The site on this target, a bacterial protein with a HicB-like antitoxin domain, poses a problem of fit. It is a largely apolar helical surface bordered by loops and a short piece of strand, with only scattered charges. A binder has to cover the greasy side chains closely while satisfying any polar groups it buries. Here the binder is a nanobody, and both chains are numbered sequentially, with no antibody numbering scheme. Every structure and every effect on binding described here is computed, and none is measured.

The target sequence is: MKRFKQNIYQYTAIFELNEDGGYTVTIPALPGLVTEGKNLLEARKMAIDAISCYIEGLKKIKQEIPKETEVAQMRLTVKV

The starting nanobody is: EVQLVESGGGLVQAGGSLRLSCVASGIFPRLIFVAWYRQPPGNERDWVATIYKDKTKYADSVKGRFTVSRDNAKNTLYLQMNSLEPEDTATYYCWDFGRSIWGQGTLVTVSS

In the starting model, CDR1 lies against the target's Pro31, Gly32 and Val34 and reaches the helix at Tyr54, Gly57 and Leu58. CDR2 and the framework's Trp47 cover the target from Tyr54 to Gln63. CDR3 meets the helix around the target's Cys53 and makes a backbone hydrogen bond to its Val34. Each mutant is compared with the parent, meaning the best design so far.

## Valine at 32

The first mutant has valine in place of Ile32, a CDR1 residue resting on the target's Pro31 and Gly32. According to the prediction, it binds about as well as the parent, which stays. Valine keeps both contacts, so isoleucine's extra carbon seems dispensable. A new hydrogen bond from the binder's Lys55 to the target's Gln63 brings no evident benefit.

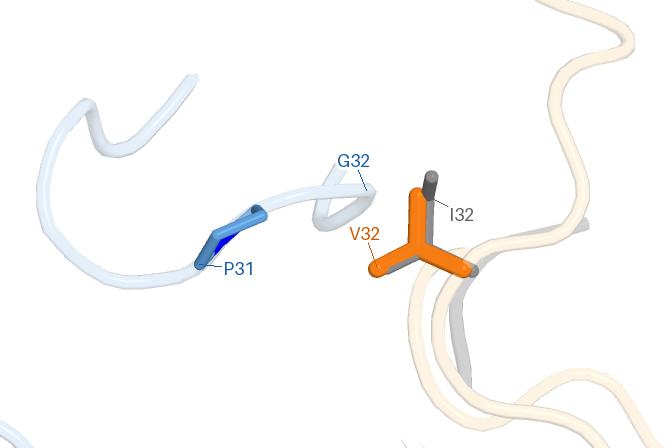
Valine in place of Ile32 beside the target's Pro31 and Gly32, with the old side chain gray, the new one orange and target residues blue. Throughout, dashed lines are the polar contacts of just the one model drawn; a bond that most other predictions lack is treated as absent in the text.

## Isoleucine at 57

Next is isoleucine in place of Lys57, which leans from CDR2 onto the target's Ile61. The swap probably leaves the binder holding just as tightly, and it is not kept. Isoleucine touches the same residue, while the binder's Lys55 slips off the target's Gln63. A fully apolar partner for Ile61 apparently offers nothing over lysine's aliphatic stem.

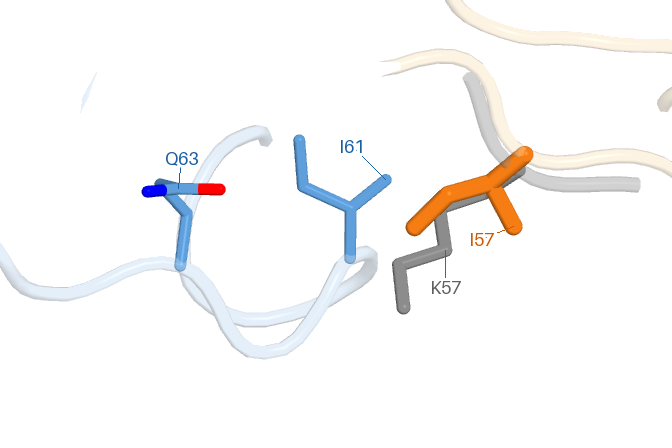
Isoleucine in place of Lys57, with the target's Ile61 and Gln63.

## Positions 52, 53 and 99

This mutant combines arginine in place of Tyr52, phenylalanine in place of Lys53 and glutamine in place of Arg99. The tyrosine lies across the target's Tyr54, Leu58, Ile61 and Gln63. The lysine only grazes its Pro31, and the arginine its Gly32 and Val34. With these swaps, the predicted hold loosens, and the parent stands. No reliable binding arrangement emerges. A charge on that apolar patch is a plausible cause, but the swaps cannot be separated here.

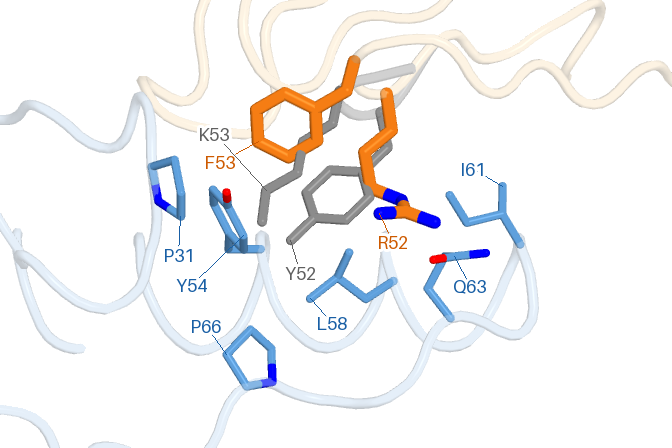
Arginine in place of Tyr52 and phenylalanine in place of Lys53, laid onto the parent's pose near the target's Pro31, Tyr54, Leu58 and Ile61.

## Tyrosine at 98

Here tyrosine goes in place of Gly98, the CDR3 residue whose backbone bonds to that of the target's Val34. The modelled complex forms about as readily, so glycine stays. The nanobody docks differently, however, with the bond gone and the ring just brushing the target's Met46 and Cys53. The tie therefore does not show that tyrosine fits the original arrangement.

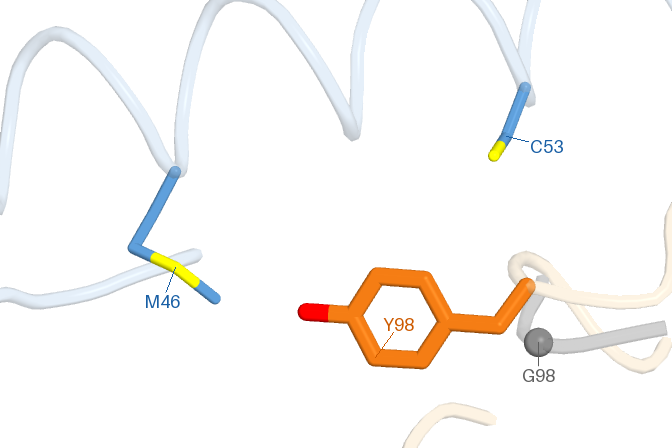
Tyrosine in place of Gly98 near the target's Met46 and Cys53, with the old binder laid onto the new pose.

## Glycine at 57

Glycine in place of Lys57 removes the side chain that rests on the target's Ile61. With this swap, the parent is predicted to be outperformed, and the mutant takes over. Glycine hardly reaches Ile61, but the binder's Trp47 now settles against it, while its Tyr52 leaves the target's Gln63. Clearing the space may let the neighboring surfaces approach more comfortably.

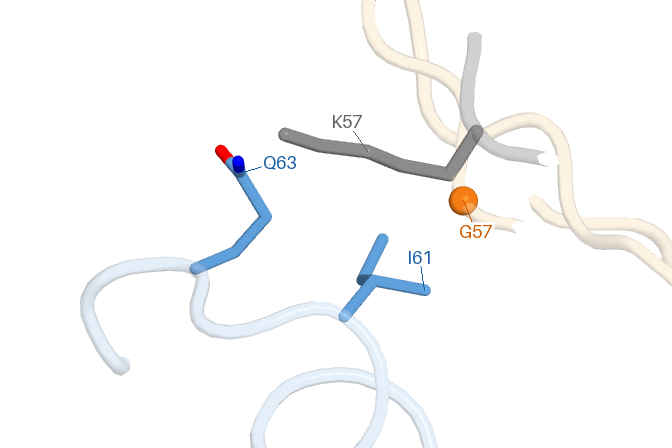
Glycine in place of Lys57, with the target's Ile61 and Gln63.

## Leucine at 57

Now comes leucine in place of the binder's Gly57, which is only just in touch with the target's Ile61. The computed effect on binding is strongly negative, and glycine is retained. Leucine contacts Ile61, and a few contacts appear elsewhere, but the binder's Trp47 loses the target's Lys60 and Ile61, and its Phe97 loses Cys53. Since lysine and isoleucine also trail glycine, bulk here probably acts as a wedge.

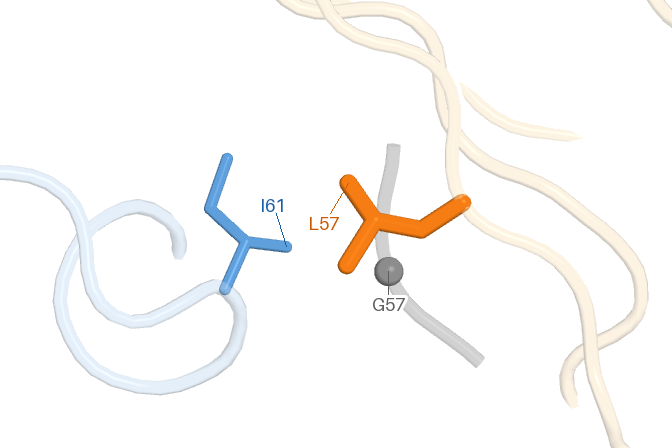
Leucine in place of the binder's Gly57, against the target's Ile61.

## Tryptophan at 100

This mutant has tryptophan in place of Ser100, a CDR3 residue at the very edge of contact with the target's Ala50. According to the prediction, it binds worse than the parent and is dropped. The indole spreads over the target's Met46, Asp49, Ala50 and Cys53, so the loss is not for lack of contact. A rigid ring may fit awkwardly, or cover the aspartate without compensating its charge.

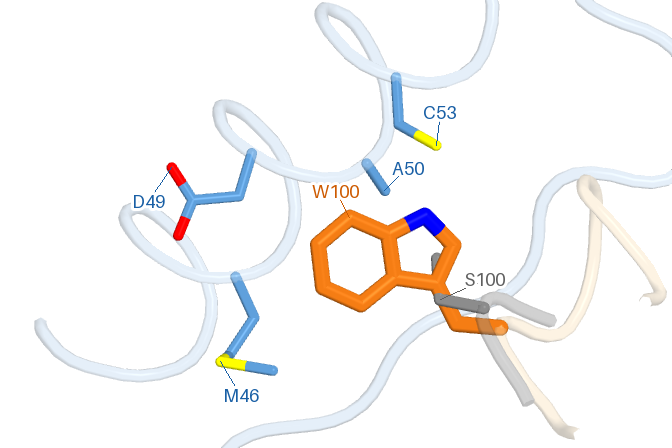
Tryptophan in place of Ser100, with the target's Met46, Asp49, Ala50 and Cys53.

## Positions 33, 52 and 99

The swaps are methionine in place of Phe33, isoleucine in place of Tyr52 and tryptophan in place of Arg99. Both old rings sit on the target's Tyr54 and Leu58, the phenylalanine also covering its Gly57, while the arginine skims its Gly32 and Val34. Together they probably leave the binder holding far less tightly, and none is kept. The model finds no dependable pose. Removing both rings from one patch may be too much, though no single swap can be blamed.

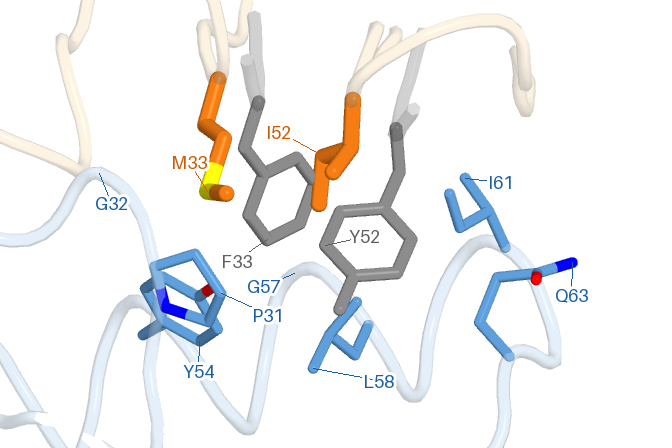
Isoleucine in place of Tyr52 and methionine in place of Phe33, with target residues including Tyr54, Gly57 and Leu58.

## Proline at 99

Proline goes in place of Arg99, which has only glancing contact with the target's Gly32 and Val34. The predicted hold is essentially unchanged, as is the parent. Proline makes the same faint contacts, suggesting that the loop needs neither the charge nor much backbone freedom here.

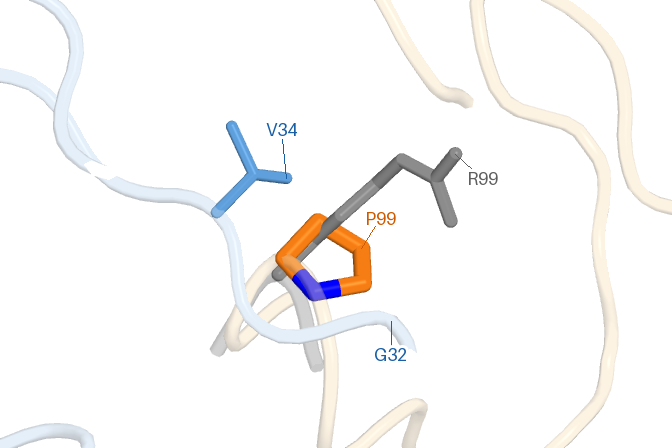
Proline in place of Arg99, near the target's Gly32 and Val34.

## Aspartate at 98

Next is aspartate in place of Gly98, the backbone partner of the target's Val34. The complex is expected to form about as readily, and the swap is set aside. The bond survives, and the short side chain lies against the target's Gly32 and Leu33. The binder's Ile32 loses the target's Pro31, and its Tyr52 trades Tyr54 for Gln63, so gains and losses may cancel.

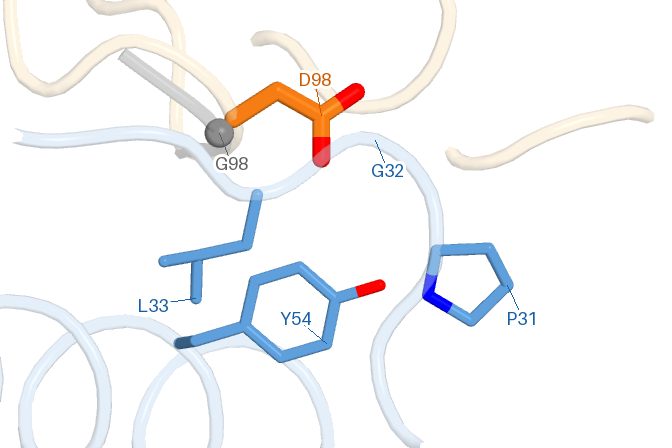
Aspartate in place of Gly98, with the target's Pro31, Gly32, Leu33 and Tyr54.

## Positions 33, 53 and 97

This mutant carries leucine in place of Phe33, glycine in place of Lys53 and tyrosine in place of Phe97. On the target, the first old residue covers Tyr54, Gly57 and Leu58, the second Pro31, and the third Cys53, Tyr54 and Gly57. The parent is predicted to be roughly matched, and it remains. Leucine keeps the contacts of the ring it replaces, glycine makes no lasting ones, and the binder's Tyr97 and Tyr52 both miss the target's Tyr54. The set is tolerated, though individual effects could offset each other.

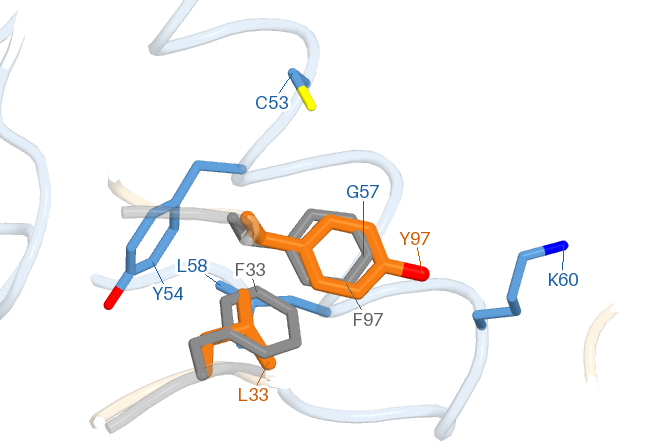
Tyrosine in place of Phe97 and leucine in place of Phe33, with the target's Cys53, Tyr54, Gly57, Leu58 and Lys60.

## Glutamine at 99

Here the only swap is glutamine in place of Arg99, on the fringe of the target's Gly32 and Val34. The computed effect on binding is neutral, and arginine stays. Glutamine is just as peripheral, which suggests that the earlier mutant containing it suffered from its swaps at binder positions 52 and 53.

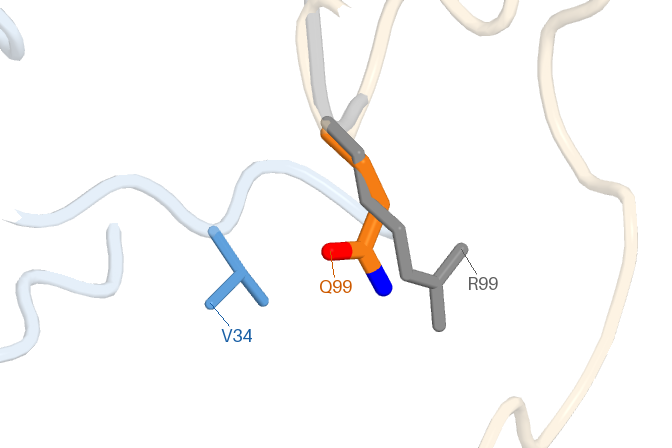
Glutamine in place of Arg99, near the target's Val34.

## Leucine at 98

Leucine in place of Gly98 adds a branched side chain where the backbone pairs with the target's Val34. According to the prediction, this mutant binds far worse, and it is discarded. The bond persists and leucine meets the target's Gly32 and Tyr54, but the binder's Ile32, Trp47 and Tyr52 lose Pro31, Ile61 and Tyr54 respectively. Crowding is plausible, since the smaller aspartate is tolerated and tyrosine ties only in another pose.

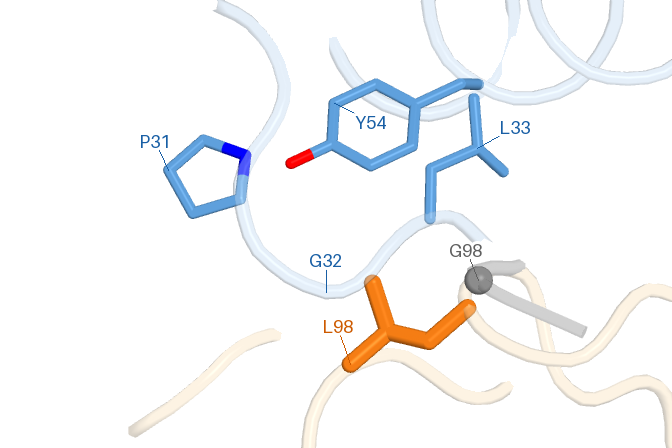
Leucine in place of Gly98, with the target's Pro31, Gly32, Leu33 and Tyr54.

## Positions 95, 97 and 98

CDR3 takes isoleucine in place of Trp95, tyrosine in place of Phe97 and phenylalanine in place of Gly98. Both old rings touch the target's Cys53, Phe97 also meets its Tyr54 and Gly57, and the glycine bonds to its Val34. The combination probably leaves the binder holding less tightly, so the parent continues. The Cys53 contacts and the bond survive, while Phe98 presses on the target's Pro31, Gly32 and Tyr54. The contacts lost with leucine at 98 disappear again, hinting at similar crowding, although the other swaps may contribute.

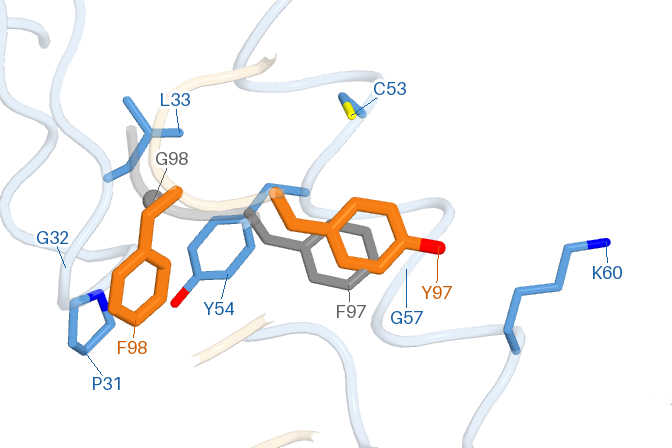
Phenylalanine in place of Gly98 and tyrosine in place of Phe97, with target residues including Pro31, Gly32, Cys53 and Tyr54.

## Lysine at 99

Lysine in place of Arg99 preserves the charge of a residue that merely brushes the target's Gly32 and Val34. With it, the modelled hold loosens, and the swap is not kept. Lysine brushes the same pair, and the binder's Ile32 gains contact with the target's Gly32. These contacts do not explain the loss.

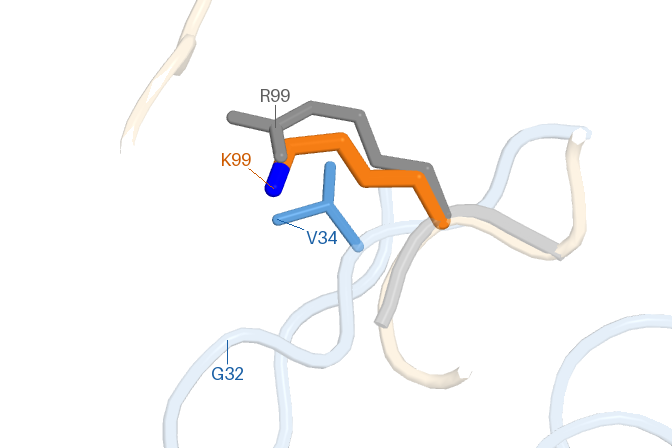
Lysine in place of Arg99, near the target's Gly32 and Val34.

## Arginine at 100

This mutant has arginine in place of Ser100, which scarcely reaches the target's Ala50. The complex is predicted to form more readily, making this the new parent. Arginine lies along the target's Asp49, Ala50 and Cys53 and hydrogen bonds to its Thr35 and the backbone of its Met46. The binder's Trp95 and Phe97 give up some helix contacts. Tryptophan covers much the same ground, so the advantage likely comes from a flexible stem ending in hydrogen bond donors, perhaps helped by the nearby acid.

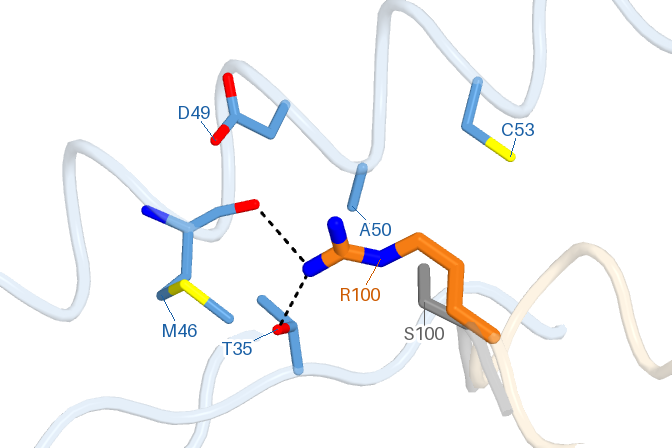
Arginine in place of Ser100, with the target's Thr35, Met46, Asp49, Ala50 and Cys53.

## Methionine at 52

Methionine goes in place of Tyr52, whose ring now rests on the target's Tyr54 and Leu58. The parent is expected to remain the better binder, and tyrosine is retained. Methionine keeps Tyr54 but loses Leu58. A broad ring seems to suit this patch, consistent with the poor showing of both combination mutants that remove it.

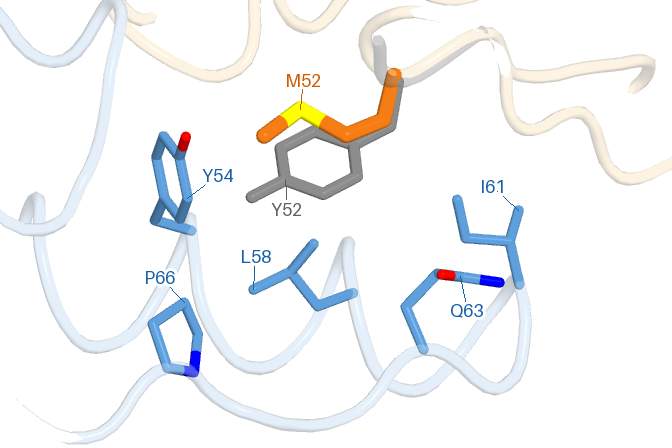
Methionine in place of Tyr52, with the target's Tyr54, Leu58, Ile61, Gln63 and Pro66.

## Glutamate at 98

Next is glutamate in place of Gly98, again at the backbone link to the target's Val34. The predicted effect on binding is strongly negative, and the parent is kept. The pose shifts, leaving glutamate without a stable contact or the backbone bond. The binder's Arg100 gains a salt bridge to the target's Asp49, but contacts with Pro31, Ile61 and Gln63 are lost. As aspartate is tolerated, length seems a likelier problem than charge alone.

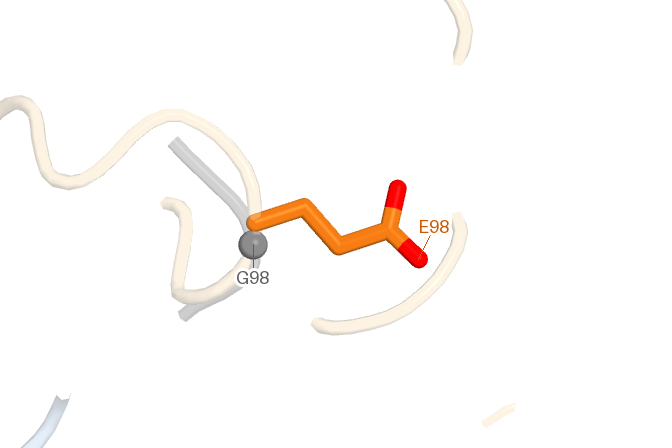
Glutamate in place of Gly98, with the old binder laid onto the new pose and no target residue near enough to draw.

## Positions 28, 32 and 33

CDR1 takes asparagine in place of Phe28, valine in place of Ile32 and leucine in place of Phe33. In this parent, Phe28 has no persistent target contact, Ile32 sits on the target's Pro31 and Gly32, and Phe33 covers its Tyr54, Gly57 and Leu58. According to the prediction, the mutant binds better, and it becomes the parent. Valine and leucine preserve those contacts and asparagine adds none, while the binder's Trp47 leaves the target's Ile61 and its Tyr52 leaves Tyr54. The contacts do not account for the gain, and no one swap can take the credit.

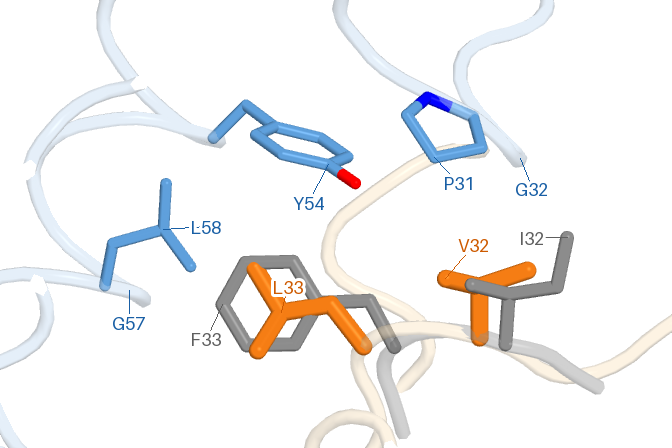
Leucine in place of Phe33 and valine in place of Ile32, with the target's Pro31, Gly32, Tyr54, Gly57 and Leu58.

## What the target wants

That last mutant is the best design, carrying Asn28, Val32, Leu33, Gly57 and Arg100. It is predicted to bind far better than the starting nanobody, with a confidently modelled interface.

Its sequence is: EVQLVESGGGLVQAGGSLRLSCVASGINPRLVLVAWYRQPPGNERDWVATIYKDKTGYADSVKGRFTVSRDNAKNTLYLQMNSLEPEDTATYYCWDFGRRIWGQGTLVTVSS

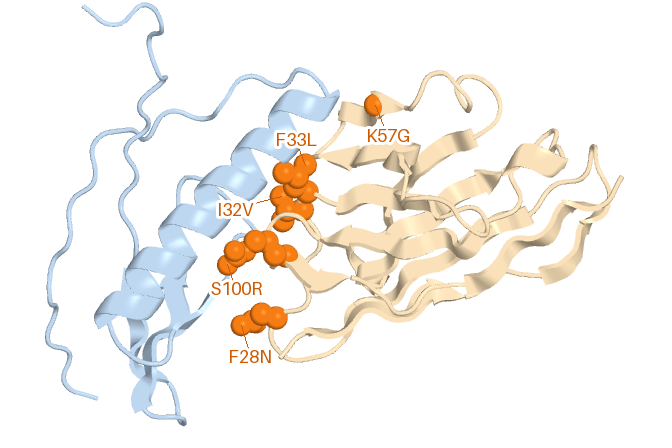
The final complex, with the target pale blue, the binder pale orange and the side chains that differ from the start as orange spheres.

The predictions favor close apolar cover for the target's helix and the loop beside it. A small branched residue at binder position 32 suffices for the target's Pro31 and Gly32, and leucine at 33 suffices for its Tyr54, Gly57 and Leu58. Tyrosine is preferred at binder position 52, over the target's Leu58, and an aromatic ring at 97 covers its Cys53 and Gly57. The binder's Trp47, Thr50 and Lys55 meet the target's Lys60, Ile61 and Gln63, though none of them is varied here.

The favored polar anchors are in CDR3: the backbone bond from position 98 to the target's Val34, and arginine at 100 reaching its Thr35 and Met46 backbone. Binder position 99 contributes little contact and accepts proline or glutamine, though lysine fares worse. The binder's Glu1 remains close to the target's Glu36, a possible repulsion that is untested.

Above all, the predictions argue against filling space for its own sake. They favor glycine at binder position 57 and glycine or aspartate at 98, and they disfavor leucine at either, glutamate at 98 and tryptophan at 100.